# Substitutions in a helical minibinder against probable cystatin-15

The target is probable cystatin-15, a protein from the mammalian group Laurasiatheria, and the sequence used here may represent one domain of it. The site is a helix bearing hydrophobic and acidic side chains, flanked by an acidic loop and a segment rich in aromatic residues.

Target sequence: MFLKAPLLLGLIALGPHVSSPNFVDISKSTTSFAMCVEFAVFQFNQDHLDEYAYKLLWVGRSQRKRWTMIFLMDLEMGRTTCKKYDEDIENCPLQEGSGKKKMDCTFVVDARPWFSQFTLLNSTCVQK

The binder is an 87-residue, three-helix protein that meets the site mainly through helices 1 and 3.

Starting binder sequence: NKEAEREVRLLIRLSKVLVRMGKKYAAKVKKADPQLAKPVRDDIKIIESFIKKAKNFKIAKARKALKELKRLRINYGKLLDAVIAAL

Backbone model:
């Protein structure tokens, strides 16, 4: 009764994953996932109030809900020197010094890659 | 009009993903299934050509051209994923 209950609480605290409703790891290299990532970054820049565009720095989790085309991704993005409607964001340098800003976001995307249709189901972002 | 411009920008970015992935895996495609090397390479060229044209078109024409690529993008993406999975 004593110490065993704290171990169970410890395990719960060590696995504070957002959700695991049958999401499984997938390759970052799948075409559908890569398109979802591009959509998520594009949508973030459309919705975010910052005047500067953010670009992808790193992909953490890359997951798909079993038997669906619903994708989960952890993305780290960095603030660039380019404005948010610039076509060449990939080549934009990151802001440095006081303008440096990074965002860690988890996106959930419902994809219909065959029709080039993507819907952002959930977006949770934290500034680093 | 802003919605159409937004859609064109998104379609260009999605098309660039397919080009980048095809180029990244070109050697592996050739090794895994030589009969697919030319179709993959030809599709990359077609997609690149449409991206270049769309950037010089008026918004309405660019939107139409990029939407007409839709079937190619779907088939090419499926083909590329199938080859990558076989690696």
């Amino acid at each position: 009764m004593f110490l065993k209950a704290p171990l169970l609480l410890g395990l719960i605290a060590l696995g504070p994953h957002v959700s695991s409703p049958n999401f499984v790891d997938i390759s970052k290299s799948t075409t559908s996932f890569a398109m979802c990532v591009e959509f998520a970054v594009f949508q973030f820049n459309q919705d975010h109030l910052d005047e500067y565009a953010y670009k992808l720095l790193w992909v953490g989790r890359s997951q798909r809900k079993r038997w669906t085309m619903i994708f989960l991704m952890d993305l780290e993005m960095g603030r660039t020197t380019c404005k948010k409607y610039d076509e060449d964001i990939e080549n934009c340098p990151l802001q440095e010094g006081s303008g440096k800003k990074k965002m860690d976001c988890t996106f959930v995307v419902d994809a219909r890659p065959w029709f080039s249709q993507f819907t952002l189901l959930n977006s949770t972002c934290v500034q680093k | 009009n802003k919605e159409a411009e937004r859609e064109v920008r998104l379609l260009i970015r999605l098309s660039k993903v397919l080009v980048r992935m095809g180029k990244k895996y070109a050697a592996k495609v050739k090794k895994a299934d030589p009969q697919l090397a030319k179709p993959v390479r030809d599709d990359i060229k077609i997609i690149e050509s449409f991206i270049k044209k769309a950037k010089n078109f008026k918004i309405a024409k660019a939107r139409k051209a990029l939407k007409e690529l839709k079937r190619l993008r779907i088939n090419y993406g499926k083909l590329l994923d199938a080859v990558i999975a076989a690696l």

All structures and changes in binding described here are predictions rather than measurements. Each mutant is made from, and compared with, the current lead, meaning the best design so far. Target residues are identified as such; all others belong to the binder.

## 1. L10Y and L18E

With L10Y and L18E in helix 1, computed binding goes down sharply. In the starting design, Leu10 rests against target Phe39 and Phe42, while Leu18 grazes target Thr31 and Met35. The mutant cannot be placed reliably. A bulky phenol and a charge may both suit these largely nonpolar surroundings poorly, but their effects cannot be separated.

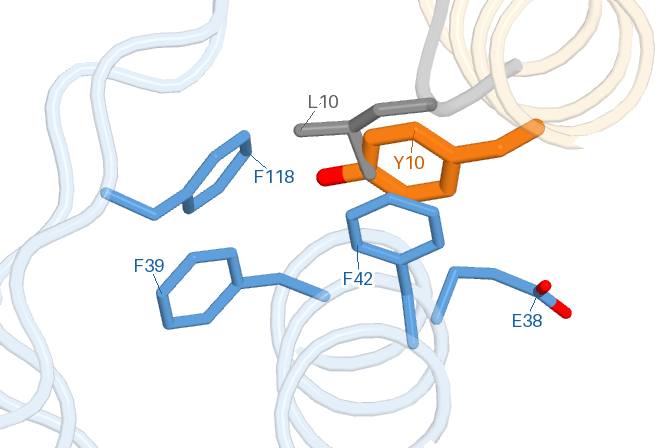
L10Y, with the old side chain gray, the new one orange, and target Glu38, Phe39, Phe42 and Phe118 blue. Dashes in these pictures mark polar contacts in a single prediction; some don't hold up in repeat predictions, and the text doesn't count them.

## 2. D33S

The loop substitution D33S raises computed binding, and this mutant becomes the current lead. Neither aspartate nor serine holds a contact with the target, although Leu18 and Leu80 now settle against target Thr31. The loop may act indirectly, by adjusting how the helices sit.

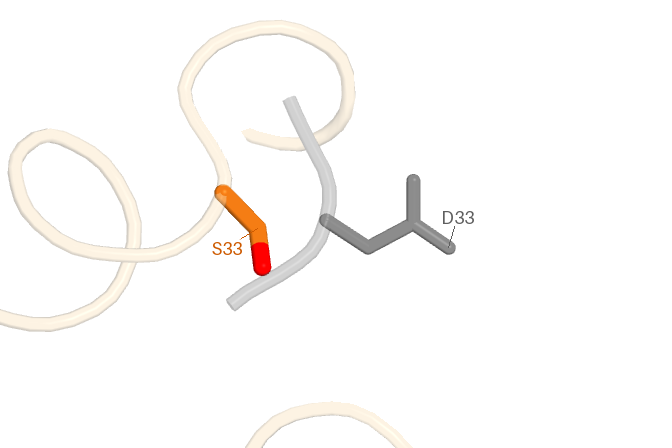
D33S, with no target residue near enough to draw.

## 3. I12P and K16R

Computed binding falls steeply when helix 1 receives I12P and K16R. In the lead, Ile12 brushes target Glu87, while Lys16 hydrogen-bonds to that residue's backbone and forms a salt bridge with target Asp88. No dependable pose emerges for the mutant. Arginine preserves the charge, so helix-breaking proline is the likelier cause.

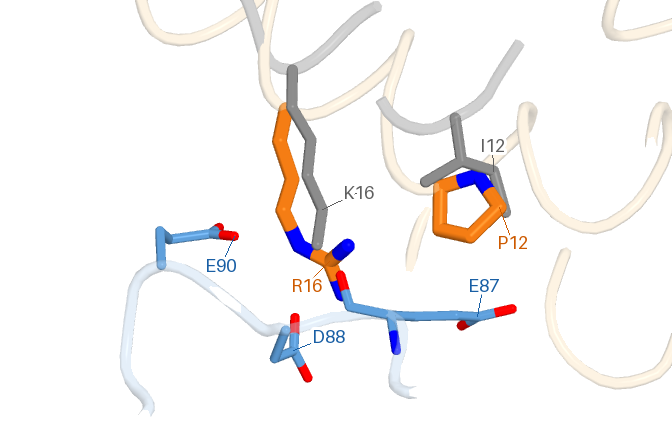
K16R and I12P, overlaid on the lead's pose, near target Glu87, Asp88 and Glu90.

## 4. R9E and L11F

Together, R9E and L11F in helix 1 send computed binding far down. Arg9 lies against target Phe42 and Tyr85, whereas Glu9 keeps only the phenylalanine. Phe11 lacks the faint contact of Leu11 with target Ser116. Reversing a charge near the target's acidic loop may be costly, though the added bulk at position 11 could also matter.

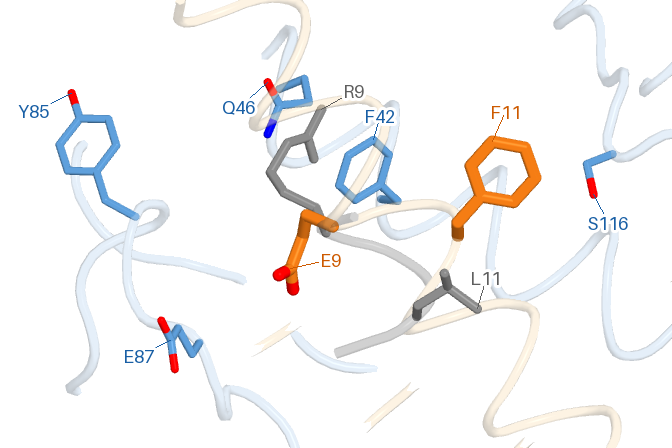
R9E and L11F with target Phe42, Gln46, Tyr85, Glu87 and Ser116.

## 5. L14Y

L14Y alone lowers computed binding greatly. Leu14, in helix 1, fits against target Met35 and Phe118. Tyrosine keeps these partners and also reaches target Phe39 and Ser116, but Leu10 loses its contact with target Phe39. The larger ring seems to crowd its neighbor, so a longer reach need not mean a better fit.

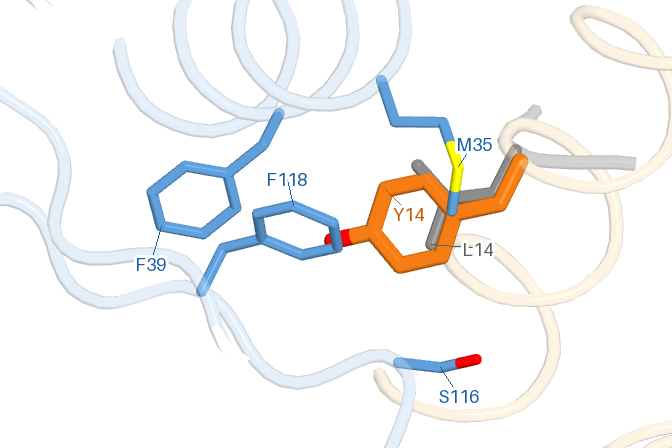
L14Y among target Met35, Phe39, Ser116 and Phe118.

## 6. S33D and G77Y

Computed binding goes down with the reversion S33D plus G77Y in helix 3. Gly77 only skims target Thr31, whereas Tyr77 leans on target Trp114 and hydrogen-bonds to its backbone. The binder shifts: Val17 and Leu80 gain target Met35, but Ile74 leaves target Trp114 and Tyr25 loses its hydrogen bond to target Ser29. Position 33 still has no steady contact, yet undoing its earlier gain may explain some of the decline.

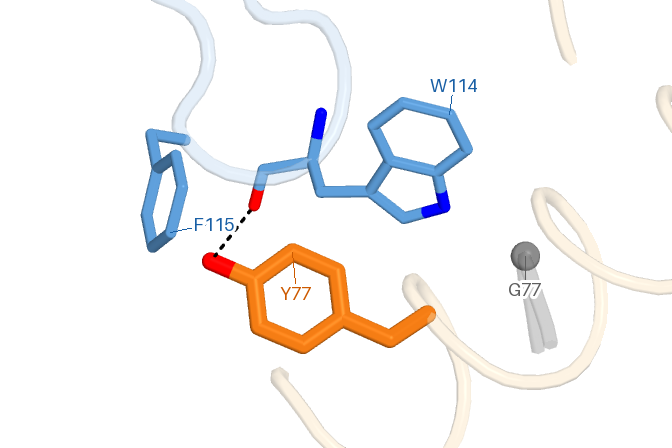
G77Y beside target Trp114 and Phe115, with the old binder overlaid on the new pose.

## 7. G77K

G77K brings computed binding down. The lysine reaches target Met35 and Pro113, but Tyr25 loses target Ser29, and Asp81 loses its packing and backbone hydrogen bond with target Thr31. Both substitutions at position 77 are consistent with glycine leaving room for helix 3 to lie close to the target.

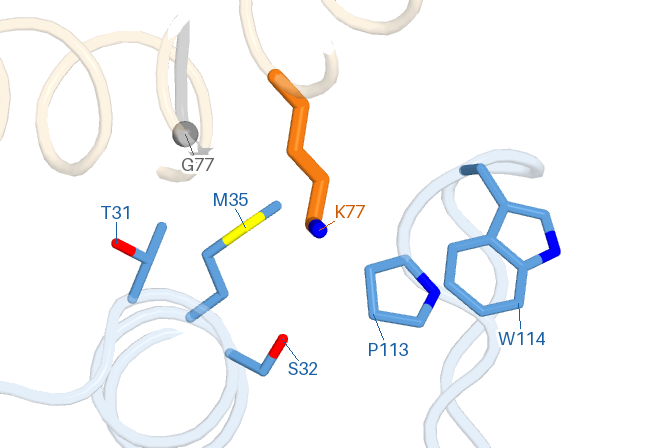
G77K with target Thr31, Ser32, Met35, Pro113 and Trp114.

## 8. R6P and D81E

Combining R6P with D81E causes a large drop in computed binding. In the lead, Arg6 touches target Phe42 and hydrogen-bonds to target Gln43, while Asp81 hydrogen-bonds to target Thr31. The mutant's placement is uncertain. Proline may distort helix 1, and the longer glutamate may misalign the hydrogen bonds from helix 3.

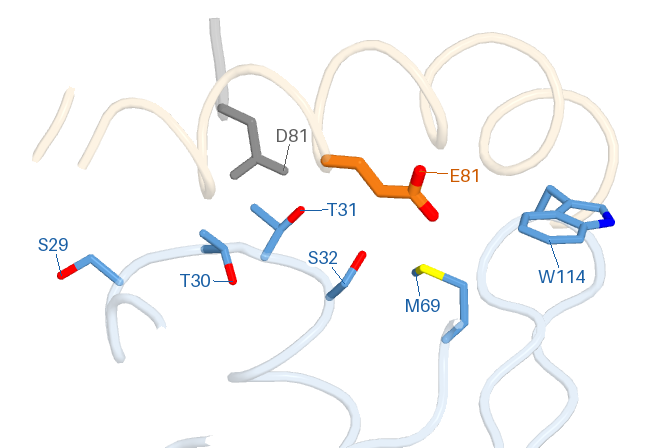
D81E, overlaid on the lead's pose, near target Ser29, Thr30, Thr31 and Ser32.

## 9. K16Y and L80Q

For K16Y with L80Q, computed binding is much lower. Tyr16 gives up the lysine's bonds to target Glu87 and Asp88, and Gln80 in helix 3 scarcely reaches target Thr31, where leucine made steady contact. Tyr25 and Asp81 also lose hydrogen bonding to the target. Either substitution, or both, could be responsible.

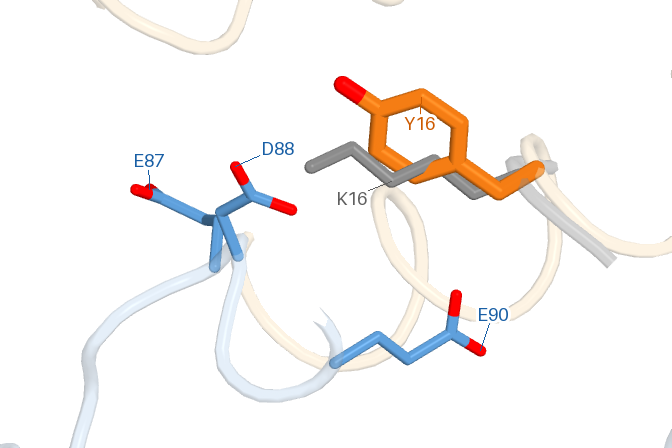
K16Y near target Glu87, Asp88 and Glu90.

## 10. A27K and A60E

Computed binding goes up with A27K in helix 1 and A60E in helix 3, and both join D33S in the current lead. Neither position has a lasting contact with the target before or after, so the contacts do not explain the gain.

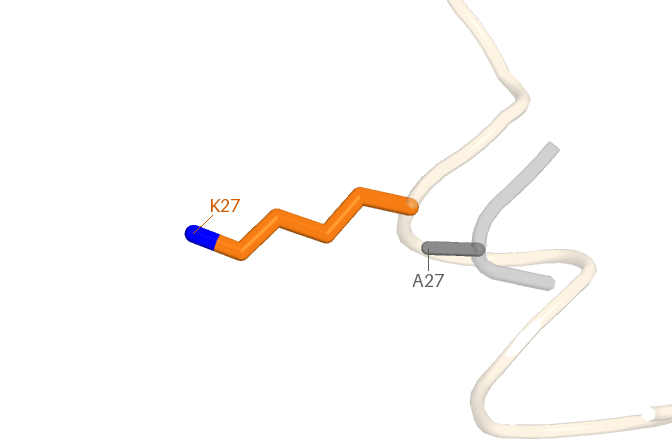
A27K, with no target residue close enough to show.

## 11. R13H

R13H drives computed binding steeply down. Arg13 in helix 1 lies along target Glu38 and Phe42, forms a salt bridge with that glutamate, and hydrogen-bonds to the backbone of target Asp86. The mutant has no reliable pose. Histidine, shorter and mostly neutral, probably cannot match arginine's reach and charge.

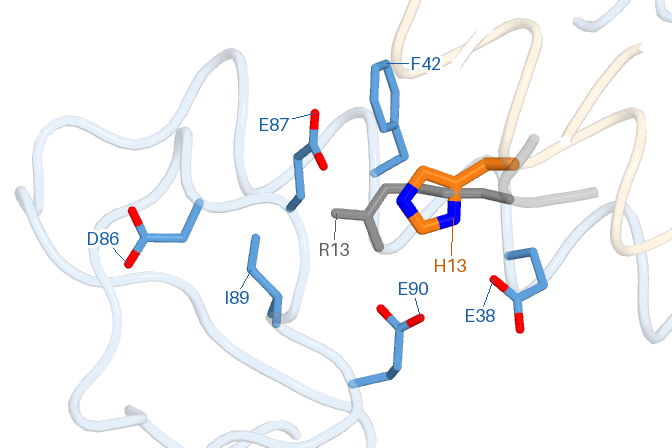
R13H with target Glu38, Phe42, Asp86 and Glu87.

## 12. I12H and L14Y

Pairing I12H with L14Y cuts computed binding severely. In the lead, Ile12 is at the edge of target Glu87 and Leu14 sits on target Met35 and Phe118; the mutant's contacts cannot be assigned with confidence. L14Y was damaging alone and may suffice here, leaving the role of His12 unknown.

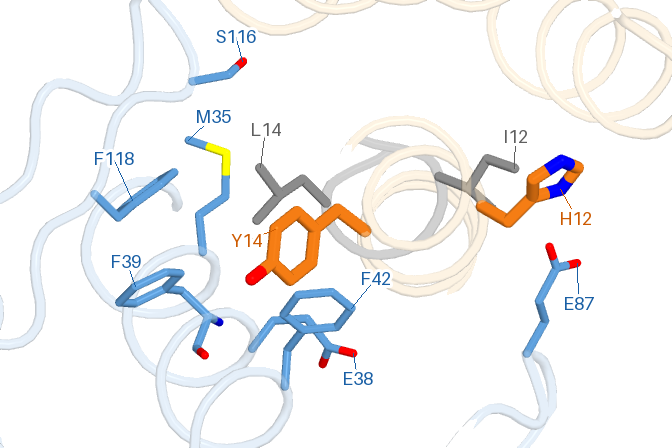
L14Y and I12H, overlaid on the lead's pose, with target Met35, Phe39, Glu87 and Phe118.

## 13. L14E and K70V

A large fall in computed binding follows L14E and K70V. Glu14 still meets target Met35 and Phe118, presumably at the cost of burying a charge against nonpolar groups. In helix 3, Lys70 rests on target Trp114 and Phe115, which the shorter valine only grazes. Both changes may contribute.

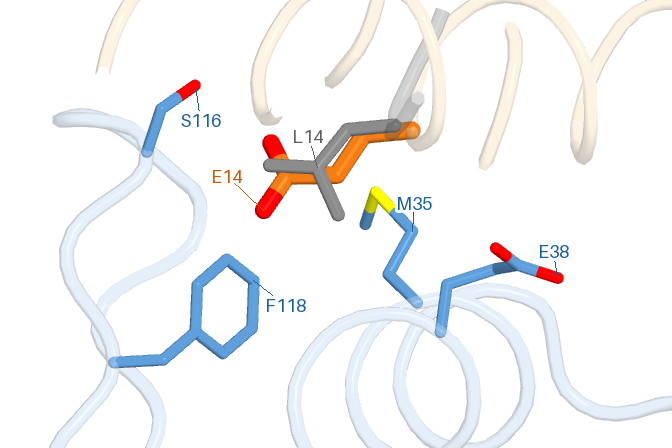
L14E with target Met35, Glu38, Ser116 and Phe118.

## 14. R13H and R41K

When R13H is combined with R41K in helix 2, computed binding goes down. His13 touches target Glu38 and Phe42 and hydrogen-bonds to the glutamate, but the salt bridge and the bond to target Asp86 are gone. Position 41 makes no steady contact with either side chain, so the contacts leave unexplained why the fall is milder than with R13H alone.

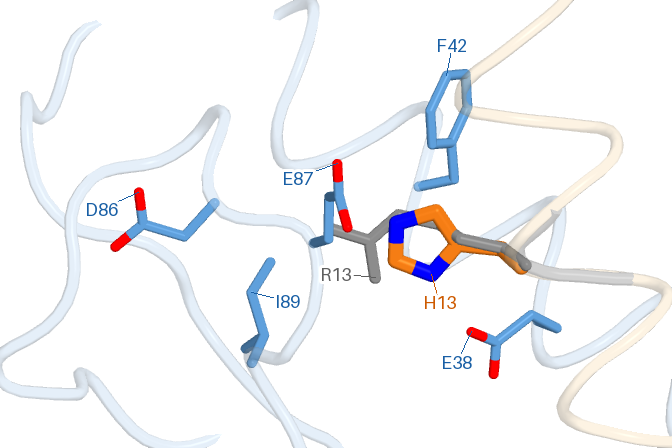
R13H near target Glu38, Phe42, Asp86, Glu87 and Ile89.

## 15. Y25R

Computed binding drops far with Y25R in helix 1. Tyrosine hydrogen-bonds to target Ser29, whereas arginine bonds to target Thr31. Meanwhile Leu18 loses target Thr31, Arg13 its bond to target Asp86, and Arg20 its salt bridge with target Glu38. The change of partner may pull the whole helix out of position.

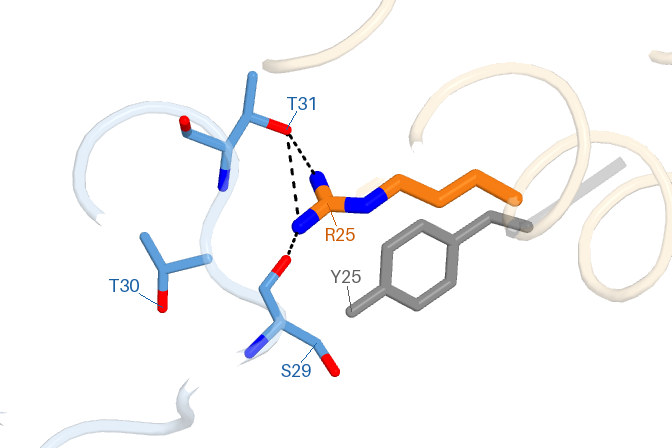
Y25R beside target Ser29, Thr30 and Thr31, with the old binder overlaid on the new pose.

## 16. S15A

S15A in helix 1 takes computed binding sharply down. Neither side chain steadily contacts the target, yet Leu18, Met21 and Lys70 lose target Thr31, Ala34 and Trp114, respectively, while Arg73 gains packing with target Ser116. The serine hydroxyl may help arrange the binder's helices, though no direct contact accounts for the result.

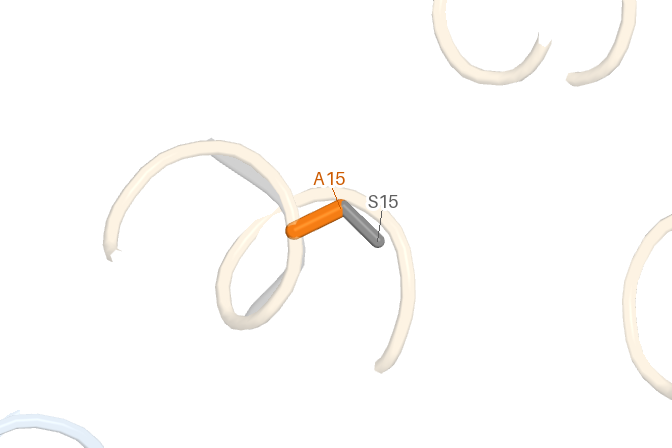
S15A, with no target residue within drawing range.

## 17. Q35E

With Q35E in helix 2, computed binding is essentially unchanged, and the current lead stays. Position 35 has no steady target partner in either form. Elsewhere, Lys55 gains target Glu87 and Lys70 loses target Trp114, changes that may offset each other.

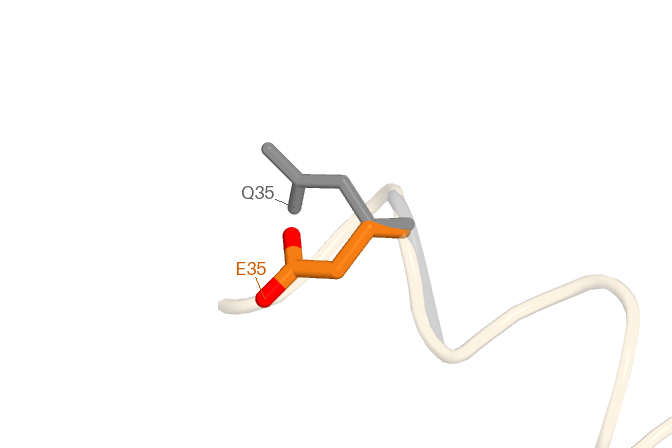
Q35E, with no target residue near enough to appear.

## 18. R6T and K70I

R6T and K70I together raise computed binding, and both are kept. Thr6 retains target Phe42 but gives up arginine's contacts with target Gln43 and Gln46. Position 70 moves from target Trp114 and Phe115 to target Met35, a plausible partner for nonpolar isoleucine. Arg71 now meets target Trp114 and Lys67 meets target Ser116, although Lys16 and Arg20 lose salt bridges to target Asp88 and Glu90. Improved packing may outweigh those losses, but neither substitution can be credited alone.

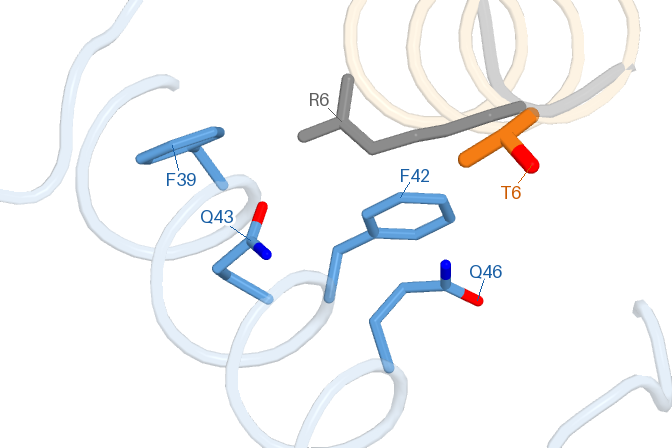
R6T with target Phe39, Phe42, Gln43 and Gln46.

## What the target asks of a binder

The best design carries R6T, A27K, D33S, A60E and K70I. Its computed binding is far above that of the starting design, and its interface is predicted with confidence.

Final binder sequence: NKEAETEVRLLIRLSKVLVRMGKKYAKKVKKASPQLAKPVRDDIKIIESFIKKAKNFKIEKARKALKELIRLRINYGKLLDAVIAAL

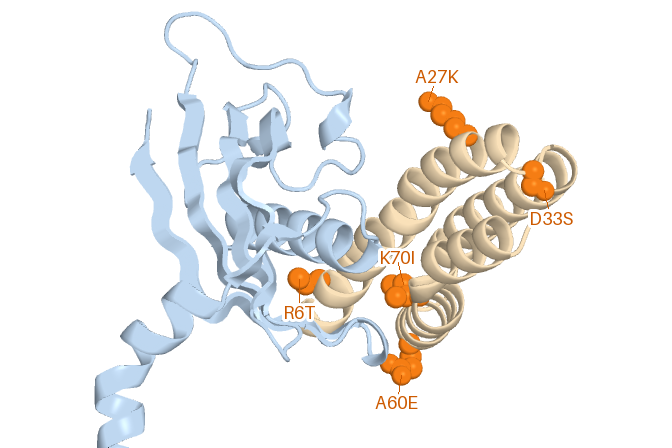
The final complex, with the target pale blue, the binder pale orange, and side chains that differ from the start as orange spheres.

The predictions favor a stripe of moderately sized nonpolar side chains on helix 1. Leu10 covers target Phe39 and Phe42, Leu14 covers target Met35 and Phe118, and Val17, Leu18 and Met21 continue along the target helix. Beside this stripe, Arg13 and Arg20 pair with target Glu38 and Arg9 lies on target Phe42, while Lys55 from helix 2 pairs with target Glu87. On helix 3, the favored design sets Ile70 and Ile74 against target Met35, with Arg71 on target Trp114.

The predictions also favor keeping Ser15, Tyr25, Ser33 and Gly77, although none is a main contact in the final complex. Single substitutions argue against tyrosine at position 14, histidine at 13 and lysine at 77. Paired substitutions suggest, less firmly, avoiding proline in helix 1 and negative charge at positions 9, 14 and 18.